# Fitting a minibinder to an EVE domain

The target is an EVE domain-containing protein from Verrucomicrobiota, possibly one domain of a longer chain: MHSWLVKQEPETTLGKNSSRKKKTIWEGVHNYQARNFMRQMAKDDLVLFCHSGKAKELVRLAKVAKPAYPDPTAAEGDWSAFDLQAIKVLAQTVSLKKIKADPELQSMHLVRNSRLSVMPVDAKEFKRLLDLAQTSL

The starting binder has 64 residues: MRREEYEALLEEYMYLARKRSQGQDPDDWEGNDANLTPAEHRRLKELDRMLNEEERAEAARRAQ

Computed backbone of the complex, before any changes:
């Protein structure tokens, strides 16, 4: 069973505690490794949402609402998108700096490959990140 | 605890967490538990506590 982490710019509605918009399409991913991970997702898989850019931090728990399908924004190439649905805002955000300093998280793609925007998180890493976020399910 | 025991508890936690998420309504997050039986809900809370205690114990050992 897999869990995931995705990163995107803070301007997305998933980066805000908004009660009105809870779903978004995850599209425009033109990285083969990220695409291949995305294609392994199943509906209802748990997803951690991380801001990229200046405020690099985990902010939200979400789930896969619709697994991988052809990316409607792709002009050419074999690219995929998926639908993400918000579950809850993390009780405390977890900065990338704190993640990189944590000895239990050194194997994460997030730590080892800064260009990857869609990545797997194993169960130990997922639980550890929720604990750091002071968030229970 | 032993590594195999820890990994089994963690796998059970993730199973129940994913099962709970299947029925989540964002407007009723705190009260929405329709996909877990009362026993499963109690088990999820117990697993969360046990895993947090083990992680804190491991962190304390590493700090020494």
């Amino acid at each position: 069973m897999h869990s995931w982490l995705v990163k995107q710019e803070p301007e997305t509605t998933l980066g805000k505690n908004s009660s009105r918009k809870k779903k978004t399409i995850w599209e425009g991913v033109h990285n083969y490794q990220a695409r291949n991970f995305m294609r392994q997702m199943a509906k209802d898989d748990l997803v951690l949402f991380c801001h990229s850019g200046k405020a690099k931090e985990l902010v939200r728990l979400a789930k896969v609402a619709k697994p991988a399908y052809p990316d409607p924004t792709a002009a050419e190439g074999d690219w995929s998108a998926f639908d993400l649905q918000a579950i809850k805002v993390l009780a405390q955000t977890v900065s990338l700096k704190k993640i990189k300093a944590d000895p239990e998280l050194q194997s994460m793609h997030l730590v080892r490959n800064s260009r990857l925007s869609v990545m797997p998180v194993d169960a130990k890493e997922f639980k550890r990140l929720l604990d750091l976020a002071q968030t229970s399910l | 605890m032993r590594r195999e025991e820890y990994e089994a508890l963690l796998e059970e936690y993730m199973y129940l967490a994913r099962k709970r998420s299947q029925g989540q309504d964002p407007d009723d997050w705190e009260g929405n538990d329709a996909n877990l039986t009362p026993a499963e809900h109690r088990r999820l809370k117990e697993l969360d506590r046990m895993l947090n205690e083990e992680e804190r114990a491991e962190a304390a050992r590493r700090a020494q």

The site spans a target helix running through A123, F126, K127, R128 and D131, strands carrying D44, D45, L46, K63 and I87, and loop residues such as M1 and the C-terminal L137. Every structure here is computed, and every effect on binding reflects how a structure prediction model rates the interface, not a measurement.

The binder has two helices joined by a long loop. Each mutant is built on the incumbent, the best design so far, and compared with it.

## Along the binder's two helices

The starting design has no reliable pose, so its residues have no contacts to report. The first mutant, R18W + N52E, changes one position in each helix. Predicted affinity falls. The binder still has no definite placement, so contacts cannot explain the drop.

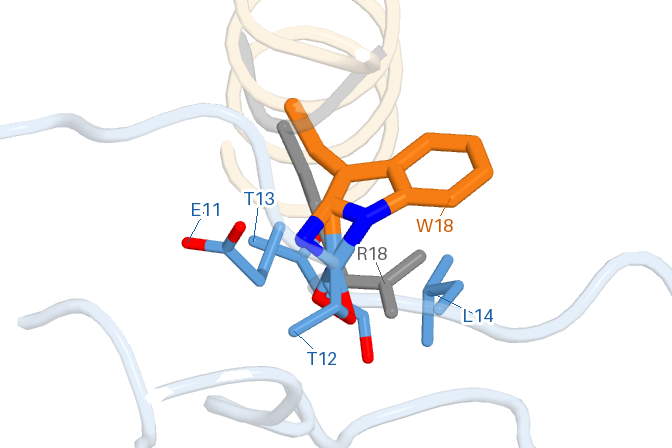
R18W, with the old binder laid onto the new pose near target E11, T12, T13 and L14; old side chains are gray, new ones orange and target residues blue. These views use one predicted model apiece and draw its polar contacts as dashes; the text counts only contacts that most of the models share.

S21I + R62K also alters both helices, and predicted affinity holds about level. In this model, binder I21 rests against target L46, K63 and I87, and binder K62 forms a salt bridge with target E104. Plausible contacts alone do not displace the starting design.

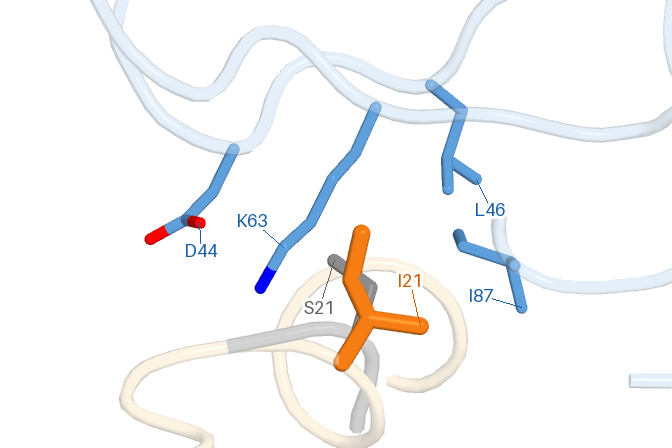
S21I beside target D44, L46, K63 and I87.

R20K exchanges one positive side chain for another late in the first helix. This mutant is far superior by the score and becomes the incumbent, now with a defined pose. Binder K20 only grazes target L137, too little to explain so large a gain. Perhaps arginine's bulkier tip hinders this arrangement.

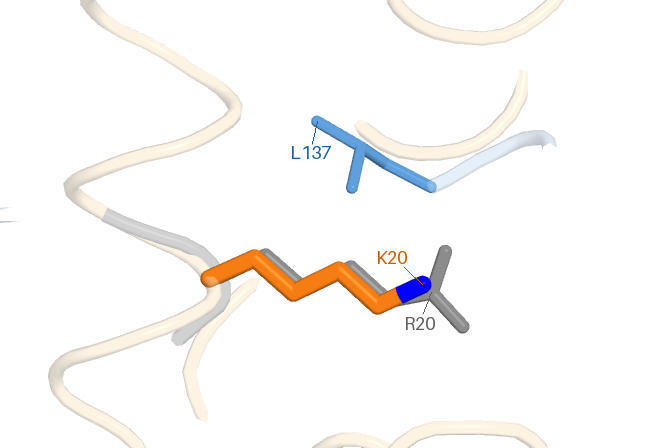
R20K near target L137.

## The first helix and its surroundings

Y13R + R18E replaces a tyrosine lying against target K127 and L137, and an arginine that touches target M1 and pairs with target D45. Predicted affinity is much lower. No reliable pose remains. Each substitution would put like charges together, binder R13 by target K127 and binder E18 by target D45, so either could be responsible.

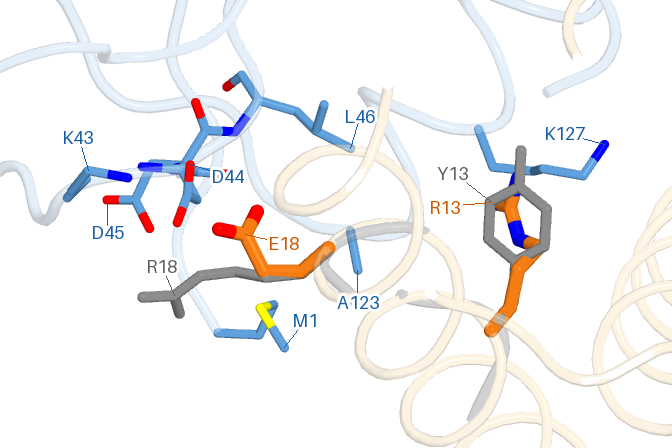
Y13R + R18E laid onto the earlier pose, with target M1, D45 and K127 among the neighbors.

A17M lengthens a side chain that just brushes target L46 and L137. The mutant is a poorer predicted binder. Methionine reaches target L137, but binder S21 loses its hold on target D44 and L46, and binder W29 leaves target L137. Despite new contacts with target D44 from binder R18 and Q22, the long side chain seems to unsettle its neighbors.

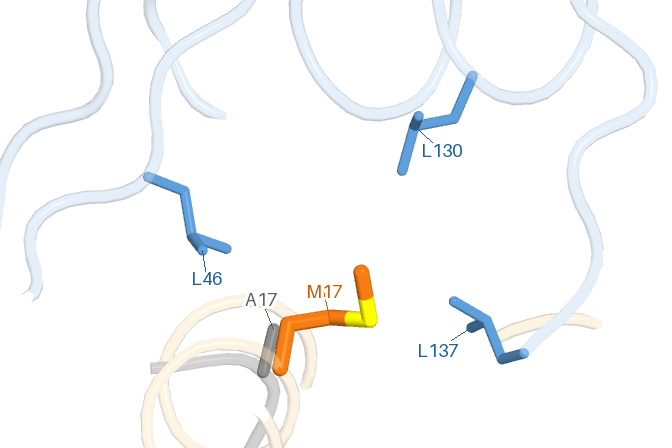
A17M among target L46, L130 and L137.

In Y15V + L51K, the tyrosine has only glancing contact with target M1, while the second helix's leucine lies against target K127. The pair is computed to be strongly unfavorable. The pose becomes uncertain. Lysine at 51 would trade a nonpolar contact for repulsion, though valine, a weak helix former, may also contribute.

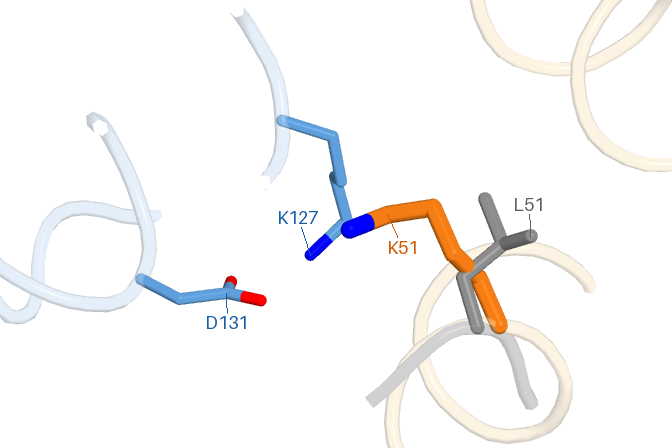
L51K laid onto the earlier pose beside target K127 and D131.

## From the strands to the target helix

S21V + E55H works on both sides of the site. Binder S21 touches target L46 and hydrogen-bonds to target K63 and the backbone of target D44. Binder E55 pairs with target R128 but sits near the like-charged target D131. Predicted affinity rises, and both substitutions are kept.

Binder V21 now nestles against target L46, K63 and I87, retaining the backbone bond to target K63, and binder H55 rests on target R128. Elsewhere, binder K20 gains a hydrogen bond to the backbone of target L137, while binder E30 loses a salt bridge to target K88. Better nonpolar packing and relief of repulsion are both plausible causes. Isoleucine made the same contacts at 21 without a gain, albeit in a different background, so valine cannot take sole credit.

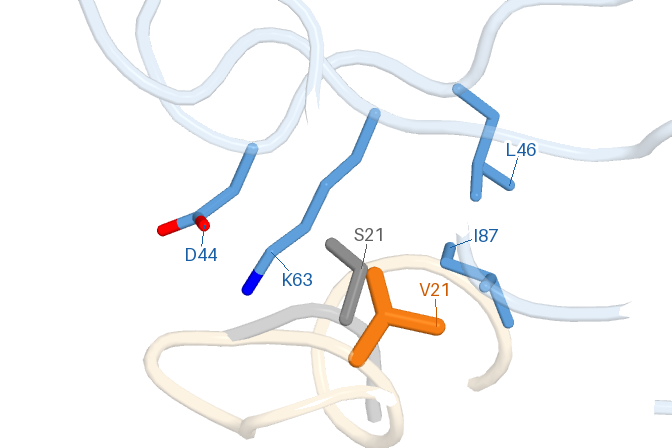
S21V with target D44, L46, K63 and I87.

R18M + R62I removes two salt bridges, from binder R18 to target D45 and from binder R62 to target E104. R18 also hydrogen-bonds to the backbone of target K43. The result is inferior by the score. Binder M18 lies against target M1, D45 and L46, and binder I62 hardly reaches target P103. Nonpolar contact apparently fails to repay the lost charge pairs.

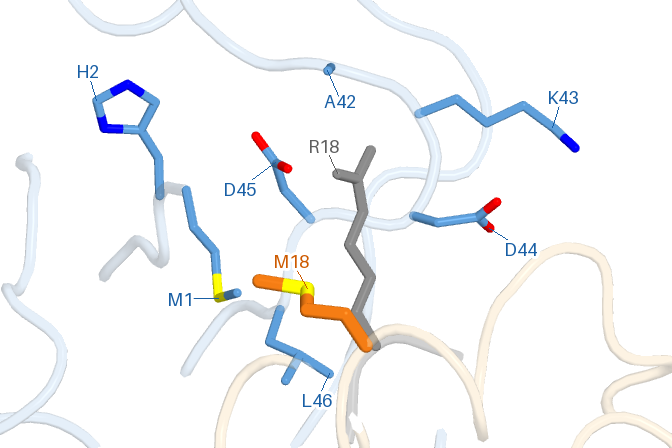
R18M near target M1, K43, D45 and L46.

## Facing target L46 and F126

M14L + A17D changes a methionine seated on target A123 and F126, along with the alanine at the edge of target L46 and L137. Predicted affinity falls sharply. The model no longer settles on a pose. Burying aspartate's charge among leucines is a likely cost, although the branched leucine at 14 may also fit badly.

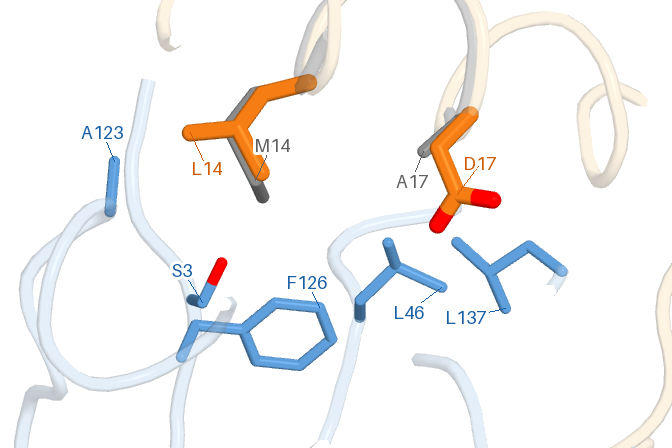
M14L + A17D laid onto the earlier pose, with target L46, A123, F126 and L137.

A17L + N52S revisits that alanine and shortens an asparagine that hydrogen-bonds to target K127 and touches target D131. This is a better predicted binder, and it takes over as incumbent. Binder L17 packs against both target leucines, L46 and L137, whereas methionine packed against only L137. Binder S52 hydrogen-bonds to both target K127 and D131, and binder W29 gains a bond to the backbone of target I87. A closer fit at 17 and the extra polar bonds may share the gain.

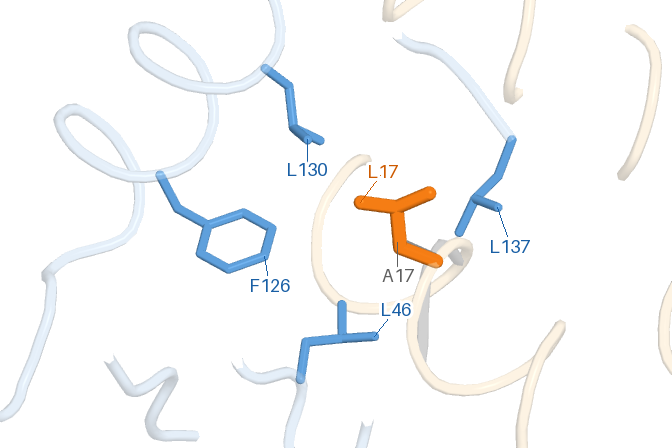
A17L among target L46, F126, L130 and L137.

## The binder's loop and first helix

P26Y places an aromatic ring in the loop, where proline sits on target Q85 and A86. Predicted affinity is about unchanged, so proline stays. Tyrosine contacts target K63, Q85 and I87, but binder W29 loses its bond to the target I87 backbone, perhaps offsetting any benefit.

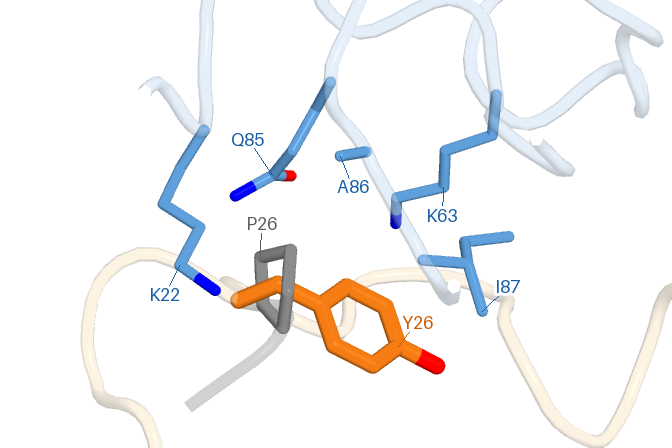
P26Y beside target K63, Q85, A86 and I87.

L10F + R18Y replaces a leucine resting on target A123, K124 and K127, and the arginine paired with target D45. The mutant is far inferior by the score. Binder F10 keeps the same neighbors, while binder Y18 hydrogen-bonds to the backbone of target H2 and S3. The salt bridge is gone, however, and binder V21 and W29 each lose a contact with target I87. The rings may be nudging the binder out of its seat.

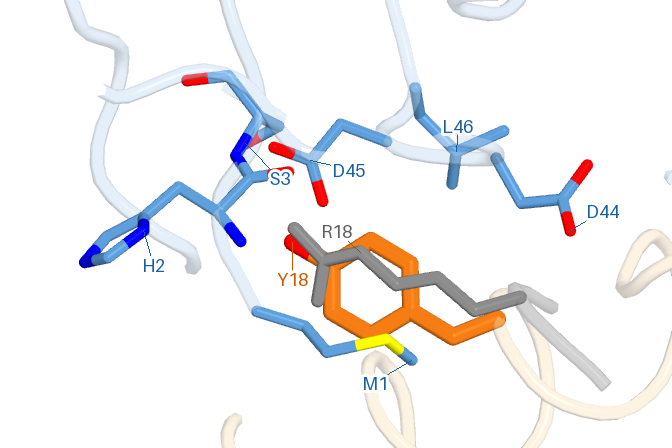
R18Y with target M1, H2, S3 and D45.

Y15P alters a mid-helix tyrosine that now leans on target M1. The substitution is computed to be highly unfavorable. The binder adopts a different pose, with no consistent target contact at 15. Proline cannot donate a backbone hydrogen bond and probably distorts the helix.

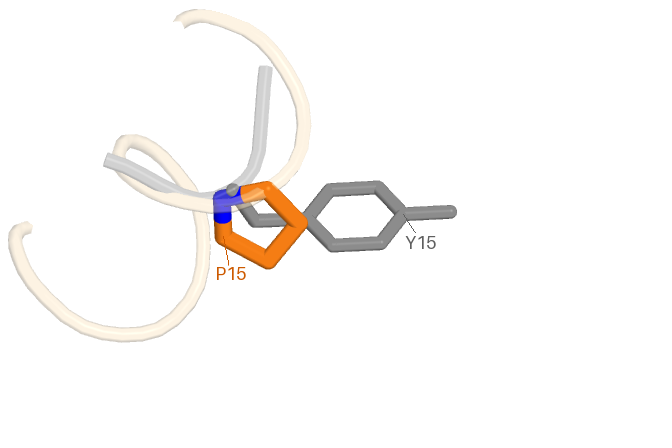
Y15P, with the old binder laid onto the new pose and no target residue near enough to draw.

P26W tries a larger ring in place of the proline on target Q85 and A86. The outcome is roughly neutral by the score, and the incumbent stands. Tryptophan only skims target K22, Q85, A86 and I87, while binder W29 loses its contacts with target I87. Extra bulk here seems to buy nothing.

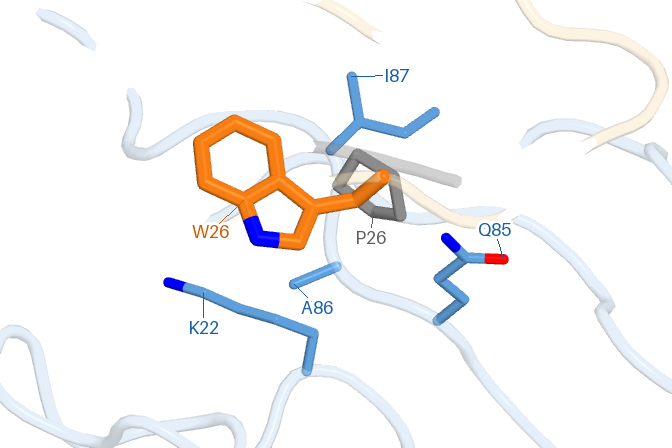
P26W near target K22, Q85, A86 and I87.

## Around target K124, K127 and L137

Y13K + L17V swaps out the ring against target K127 and the leucine touching target L46 and L137. Predicted affinity is far lower. No dependable pose emerges. As with arginine earlier, a positive charge at 13 would face target K127, and the shorter valine may leave a gap at 17.

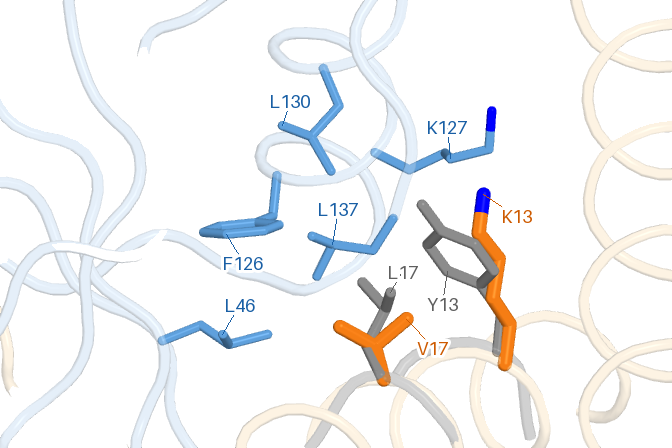
Y13K + L17V laid onto the earlier pose, with target L46, F126, K127 and L137.

R3H changes a residue near the binder's N-terminus that has no lasting target contact. Predicted affinity barely moves, and the substitution is not kept. Histidine makes no stable contact either, suggesting that this position lies outside the interface.

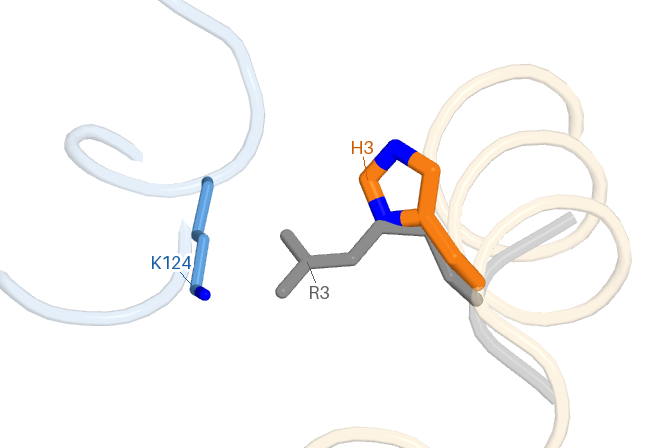
R3H with target K124.

L17W + D48H enlarges the leucine on target L46 and L137 and replaces an aspartate that forms a salt bridge with target K127, though close to the like-charged target D131. The mutant is a much poorer predicted binder. Its placement is unresolved. Tryptophan may overfill the space, and histidine gives up the negative charge facing target K127; the two effects cannot be separated.

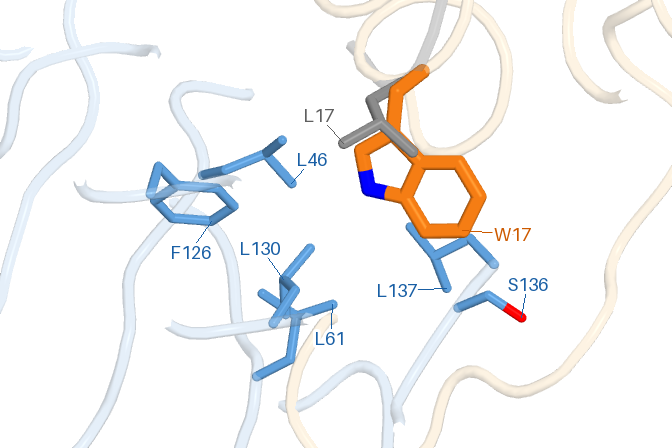
L17W laid onto the earlier pose among target L46, L61, F126, L130 and L137.

## What this surface asks of a binder

The best design carries A17L + R20K + S21V + N52S + E55H. It is far superior to the start by the score and has a confidently modelled interface: MRREEYEALLEEYMYLLRKKVQGQDPDDWEGNDANLTPAEHRRLKELDRMLSEEHRAEAARRAQ

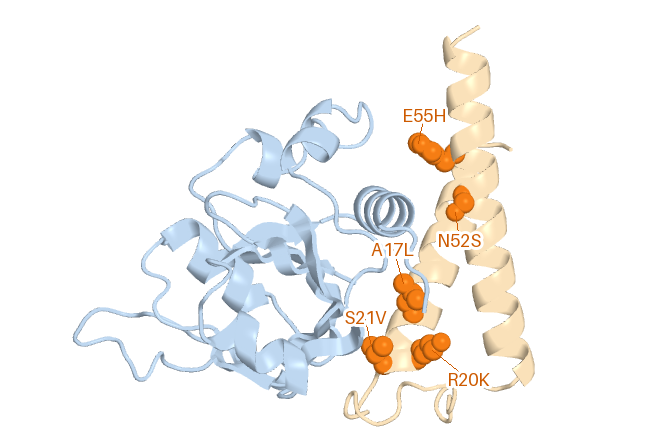
The final complex, with the target pale blue, the binder pale orange and the side chains changed from the start as orange spheres.

The predictions favor an intact first helix with a nonpolar face: binder L10 and M14 on the target helix around A123, binder L17 against target L46 and L137, and binder V21 on target L46, K63 and I87. At 17, leucine fares best. Methionine scores below alanine, and mutants carrying aspartate, valine or tryptophan do badly, though each includes a second substitution.

Around that core, the predictions prefer lysine to arginine at binder position 20, the one gain traced to a single substitution. They also favor keeping binder R18 opposite target D45, since every mutant replacing it scores lower, always alongside another change. Target K127 is surrounded by binder Y13, D48, L51 and S52, which offer it packing, a negative charge and hydrogen bonds. Binder H55 meets target R128, and binder W29 holds target I87.

The modelled results argue against positive charges facing target K127, a charge buried at 17 and proline within the first helix. Binder positions 3 and 26 tolerate the substitutions tried but bring no predicted gain.